Target, a C_GCAxxG_C_C family protein from Lentisphaerota: MNKAVELFTAVPKMHNCAQAVAAGCGADENLVKELSCCGGGKAPGGRCGALHGALLFVPPEKHEVVIREFVNAAGSESCREIKTGTPPFPCSECVRCAAELVEKYR

Starting nanobody: EVQLVESGGGLVQPGGSLRLSCVGSGRAFDSFSVGWYRQAPGQEPEFLARIGADGTAFYADSVKGRFTISRDLAKSTVYLQMDYLKPEDTAVYYCNAILRSSGKQAWGQGTQVTVSS

Structure prediction before any mutation:
């Protein structure tokens, strides 16, 4: 089981998508707390929180490829567009995709 | 390894401004995401702002509109501009970097900011 997905889908819900990706990638408690502001399209530019969290762990020279692979899977980097797309892409799959991209490109 | 040194703290009157600096040493500081926290005595550290290597910044709601984070890659320095300071902003201010391989944060030593009339 992907650790980030496990954290995101836990009941009761304890992590938004940015927090889940970061925690699954080893973030400490302070970093997880700082990301409470980044779920639900609140990341800069309306970016998907899972992608936002992932990019904190990715070297800047790899950001373009990570974003491109994320968009190929999810349809967009925008949280709103992902949720309203045809077909819509589940938030838990955004979390899975983003966490896997961190492992690949960190 | 990365080492961080804060400076620019001091005593300022309410309504005043300060600019804090976080100077990094070590390899690849310019590629790290750098943030600012503060801690008053007896309180938990409070997140303020973070800036990525690409210049993308985000802020805690408590300081949005008053504090501005920026970076100068040529000087390997991240700044926190603090405007309209209040006594409640009195704290030790820390910068940190996210260590990408572990997900942990590396911290500076802190700089004291005191806002008092």
């Amino acid at each position: 089981m992907n650790k980030a997905v496990e954290l995101f889908t836990a009941v009761p819900k304890m992590h938004n998508c940015a927090q889940a990706v970061a925690a699954g990638c080893g973030a400490d408690e302070n970093l997880v707390k700082e990301l409470s502001c980044c779920g639900g399209g609140k990341a800069p530019g309306g970016r998907c929180g899972a992608l936002h969290g992932a990019l904190l762990f990715v070297p800047p020279e790899k950001h373009e490829v990570v974003i491109r692979e994320f968009v190929n899977a999810a349809g967009s980097e925008s949280c709103r567009e992902i949720k309203t797309g045809t077909p819509p892409f589940p938030c838990s799959e955004c979390v899975r995709c983003a966490a896997e991209l961190v492992e690949k490109y960190r | 390894e990365v080492q961080l040194v804060e400076s620019g703290g001091g005593l300022v009157q309410p309504g005043g401004s300060l600019r804090l600096s976080c100077v990094g040493s070590g390899r690849a500081f310019d590629s790290f995401s750098v943030g600012w926290y503060r801690q008053a005595p007896g309180q938990e550290p409070e997140f303020l702002a973070r800036i990525g290597a690409d210049g993308t910044a985000f802020y805690a709601d408590s300081v949005k509109g008053r504090f501005t984070i920026s970076r100068d890659l040529a000087k390997s320095t991240v700044y926190l501009q603090m405007d309209y300071l209040k006594p409640e902003d009195t704290a030790v201010y820390y910068c940190n970097a996210i260590l990408r391989s572990s997900g942990k944060q590396a911290w500076g030593q802190g700089t004291q900011v005191t806002v008092s009339s």

The site spans target residues C25, N30, L31, E34, L35, C37, C38, H52, L56, F57 and P60 in helices, and G26, A27, D28, P44, V58, P59 and R106 in loops. Numbering is sequential along each chain, and all mutations are in the nanobody. Every structure and outcome here is a computational prediction, not an assay result. The starting nanobody, whose placement on the target is uncertain, is the first working design.

Round 1 tests Q105T in CDR3, and the variant is predicted to lose affinity. Threonine is shorter than glutamine and β-branched, but neither version docks reliably, so contacts cannot explain the loss.

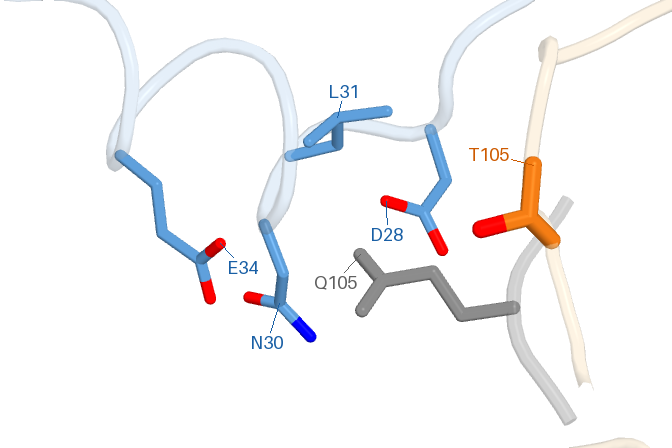
Q105T near target D28, N30, L31 and E34, with the old side chain gray, the new one orange and target residues blue. Only one of the repeated predictions is pictured each time, with dashes for its possible hydrogen bonds; only those that persist from model to model count as bonds in the text.

In round 2, R50S in CDR2 and G103P in CDR3 give a modelled interface that is plausibly less stable. The pair removes a positive charge and stiffens a loop. Placement remains uncertain, and their effects cannot be separated.

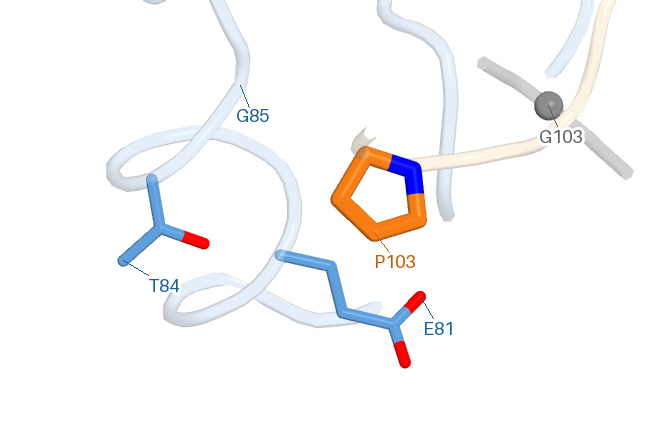
G103P near target E81, T84 and G85, with the old binder laid onto the new pose.

Round 3 applies S33A in CDR1, yielding a tighter predicted binder. A defined pose emerges, with A33 just grazing target L56. Removing a hydroxyl may suit this nonpolar neighbor, although so light a contact hardly explains the gain. S33A enters the working design.

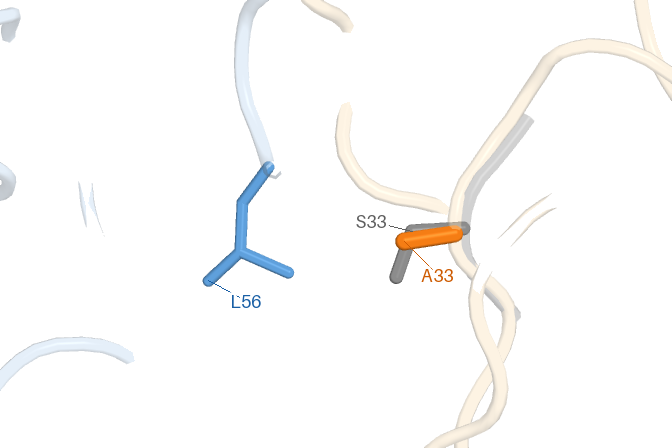
S33A beside target L56.

Once F58Y in CDR2 and S101R in CDR3 are made in round 4, the predicted interaction is strengthened. Y58 retains the phenylalanine's contacts with target E34, L35, C37, C38, P44 and H52, and adds a hydrogen bond to E34. R101 keeps the serine's main-chain hydrogen bond to target R106, bonds to that residue's backbone and rests against it, though this brings like charges together. Either mutation could be responsible, and both are carried forward.

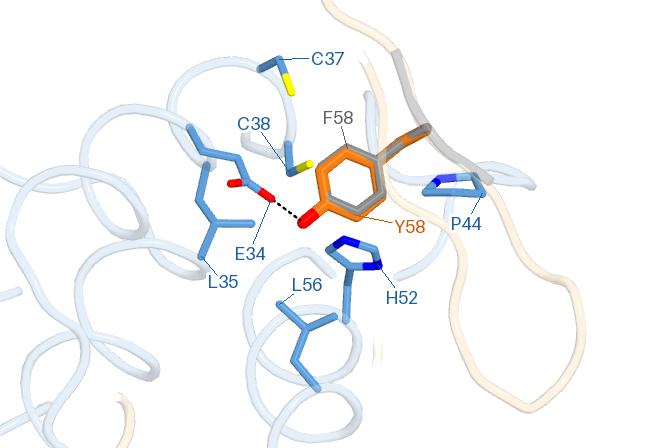
F58Y among target E34, L35, C37, C38, P44, H52 and L56.

With R50Y and R100S in place in round 5, predicted binding is far weaker than for the working design. R50 forms a salt bridge with target E34, while R100 in CDR3 lies across target F57, V58 and P59 and hydrogen-bonds to R106 through its backbone. Tyrosine lacks the charge and serine the reach, and the variant has no dependable pose.

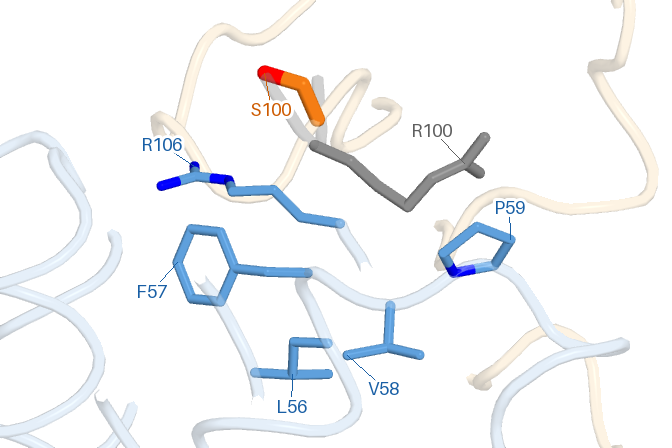
R100S near target F57, V58, P59 and R106, with the variant laid onto the earlier pose.

In round 6, the S31A/G103P variant shows much poorer predicted binding. S31 in CDR1 normally rests on target P60, and G103 makes a backbone-to-backbone hydrogen bond with target D28. Proline has no amide hydrogen and restricts the main chain, which could explain why the pose is lost, but S31A may contribute.

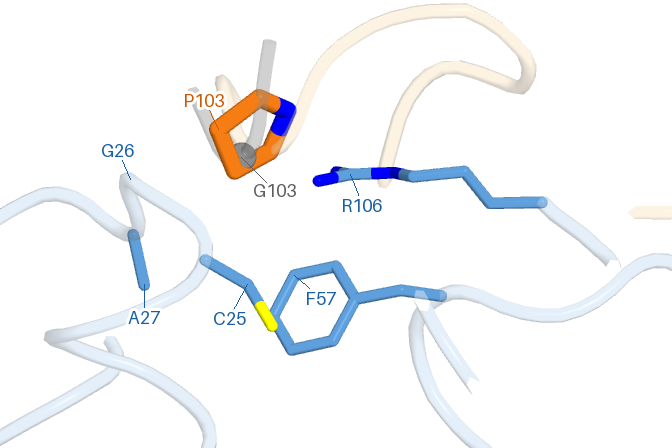
G103P near target C25, G26, A27, F57 and R106.

The S31K/Y58L variant of round 7 is expected to lose affinity. K31 stays against target P60 and gains a salt bridge to E61. L58 still meets target C37, C38 and P44, but gives up L35, H52 and E34, including the hydrogen bond. The missing ring probably costs more than the salt bridge returns.

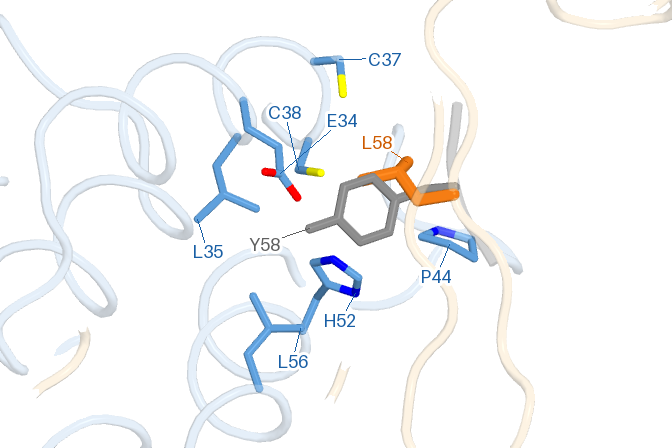
Y58L among target E34, L35, C37, C38, P44, H52 and L56.

After R100V and Q105T in round 8, the modelled interface is plausibly far less stable. In the working design, R100 covers target F57 through P59 and Q105 leans on target D28. Both replacements are short and branched and may fall short of those surfaces, but the variant cannot be placed well enough to tell.

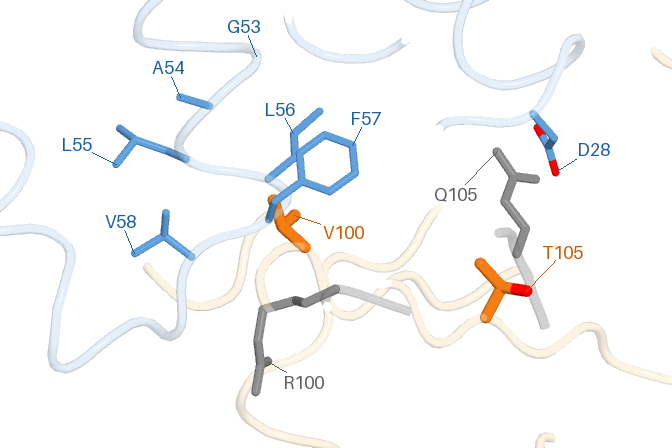
R100V and Q105T near target D28, L56, F57 and V58, with the variant laid onto the earlier pose.

Round 9 applies R100Y and R101Y, yielding a binder predicted to be about equivalent to the working design. Y100 keeps the arginine's contacts and extends to target P60, whereas Y101 only brushes target R106. Elsewhere, R50 loses its close fit against target E34, K104 its hydrogen bond to the G26 backbone, and Q105 its contact with D28. Gains and losses may cancel, but a ring evidently fits at position 100. Neither mutation is retained.

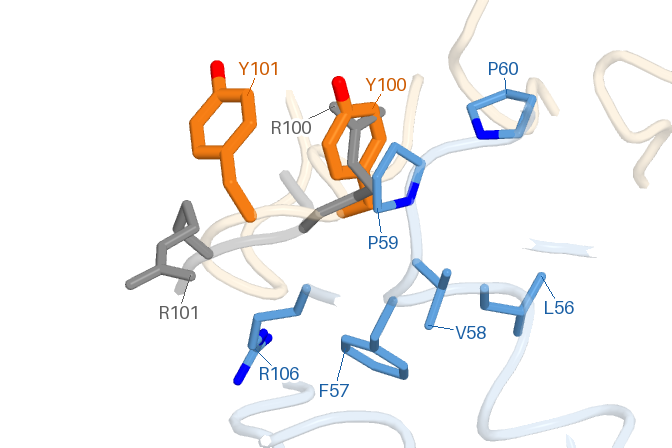
R100Y and R101Y near target F57, V58, P59, P60 and R106.

Once A53S and Y58Q are made in CDR2 in round 10, the predicted interaction is undermined. S53 touches target P60 as alanine does. Q58 hydrogen-bonds to target H52 and the E34 backbone, but of the surface the ring covered it rests only on C38. Q105 also leaves target D28. Together with round 7, this suggests that position 58 needs a broad aromatic face.

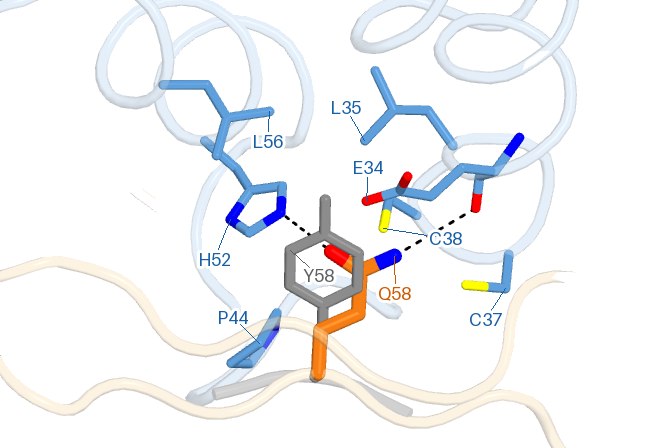
Y58Q among target E34, L35, C37, C38, P44, H52 and L56.

With R100L and Q105V in place in round 11, computed binding is far weaker than for the working design, and no trustworthy pose remains. Valine cannot offer a polar group to target D28. Leucine might seem suited to the nonpolar F57–P59 patch, but it lacks the flat group that arginine and tyrosine share. Either mutation could account for the loss.

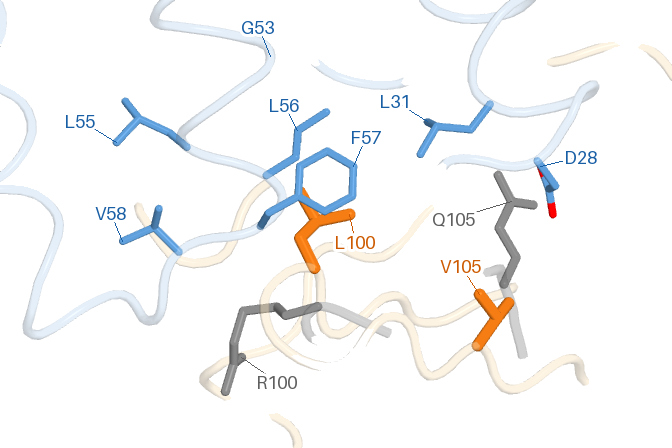
R100L and Q105V near target D28, L31, L56, F57 and V58, with the variant laid onto the earlier pose.

In round 12, the S31R/Q105T variant shows much poorer predicted binding. A bulky cation replaces the serine against target P60, and the side chain at target D28 is shortened. Docking becomes unreliable. Crowding is a doubtful explanation, since lysine fits at position 31 in round 7, and the contacts leave the cause open.

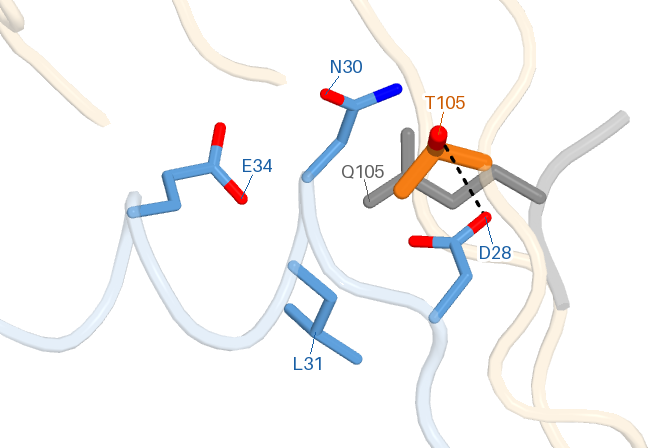
Q105T near target D28, N30, L31 and E34.

The R100A variant of round 13 is predicted to lose much of its affinity. This mutation alone is enough to unsettle the pose. Alanine could still make the main-chain hydrogen bond to target R106, so the loss points to the side chain that covers target F57, V58 and P59.

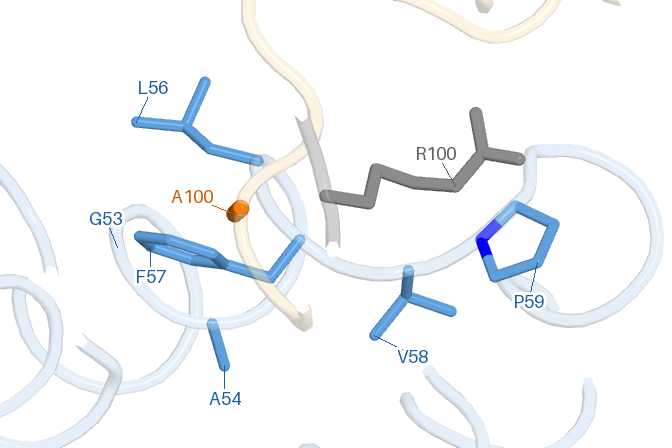
R100A near target L56, F57, V58 and P59, with the variant laid onto the earlier pose.

After R100H and Q105T in round 14, the modelled interface is plausibly more stable. H100 preserves the contacts with target F57, V58 and P59 and the backbone bond to R106. T105 hydrogen-bonds to target D28, which glutamine only touches. Binder I98 gains contact with target F57, while R50 fits less closely against E34 but keeps its salt bridge. Q105T also occurs in the losses of rounds 1, 8 and 12, so any benefit seems to depend on its surroundings. Both mutations join the working design.

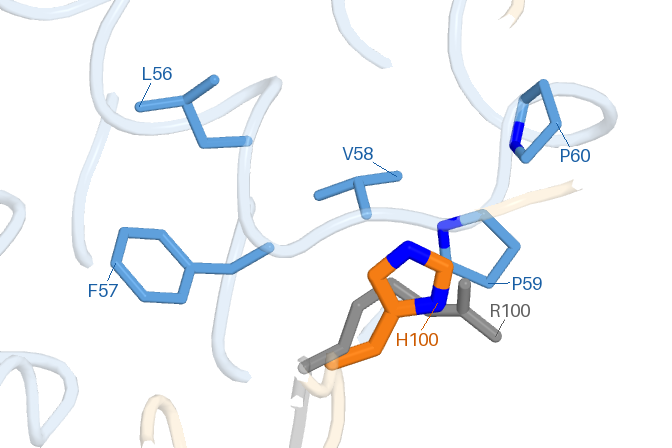
R100H against target L56, F57, V58, P59 and P60.

Round 15 applies S31G and H100A, yielding a far looser predicted binder without a settled pose. Glycine removes the side chain at target P60, and alanine removes the ring over F57 through P59. Round 13 suggests that H100A could suffice for the loss, leaving the effect of S31G unknown.

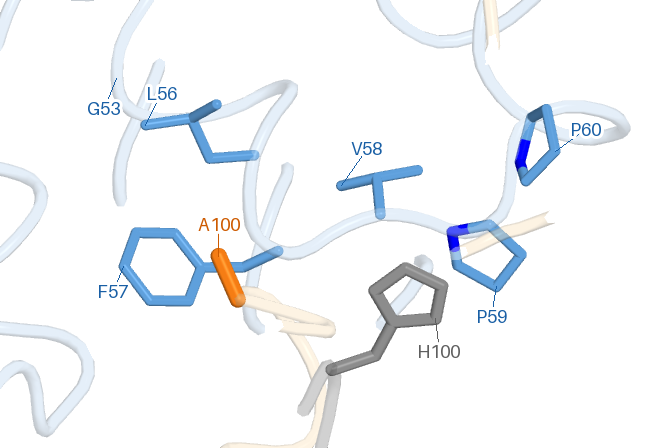
H100A near target F57, V58, P59 and P60, with the variant laid onto the earlier pose.

Once T56S and Y59S are made in CDR2 in round 16, the predicted interaction is undermined. S56 still meets target P44, and S59, like the tyrosine, only skims target C37. These unchanged contacts do not explain the decline, and both mutations are discarded.

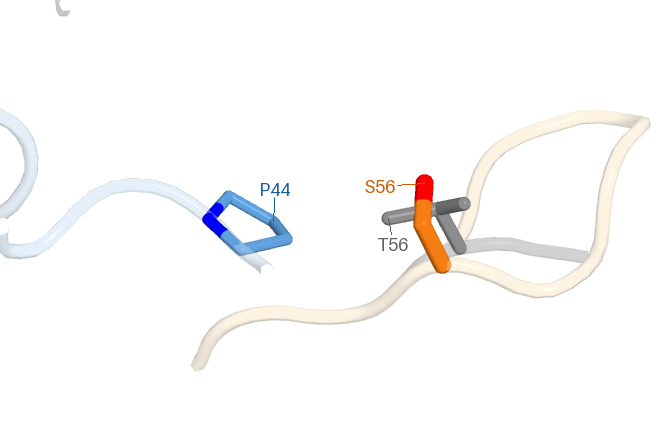
T56S beside target P44.

The best design comes from round 14 and carries S33A, F58Y, R100H, S101R and Q105T. It is predicted to bind far better than the starting nanobody, with moderate confidence in the interface.

Final sequence: EVQLVESGGGLVQPGGSLRLSCVGSGRAFDSFAVGWYRQAPGQEPEFLARIGADGTAYYADSVKGRFTISRDLAKSTVYLQMDYLKPEDTAVYYCNAILHRSGKTAWGQGTQVTVSS

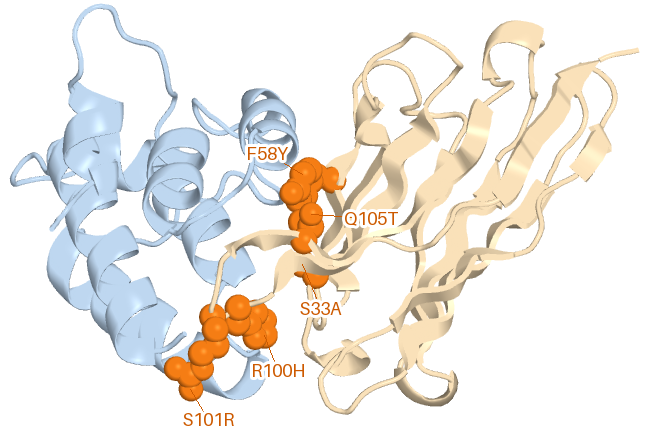
The final complex, with the target pale blue, the binder pale orange and side chains that differ from the start as orange spheres.

For this target, the predictions favor large, flat side chains at two binder positions. Position 100 suits histidine, arginine or tyrosine over target F57, V58 and P59, with binder I98 nearby against L31, L56 and F57. Position 58 suits an aromatic ring across target L35, C37, C38, P44 and H52, with tyrosine also bonding to E34.

Polar partners complete the modelled interface. Binder R50 and framework Y37 engage target E34, which framework F47 also touches, and Y37 bonds to the N30 backbone. Binder T105 bonds to target D28, K104 to the G26 backbone, and the main chain at 100 and 101 to R106. The small binder residues S31 and A53 sit against target P60, and alanine is preferred to serine at 33.

The predictions argue most clearly against alanine at position 100. Serine, valine or leucine there, leucine or glutamine at 58, proline at 103, replacement of R50 or S31, and serines at 56 and 59 are also disfavored, although each is tested only alongside another mutation.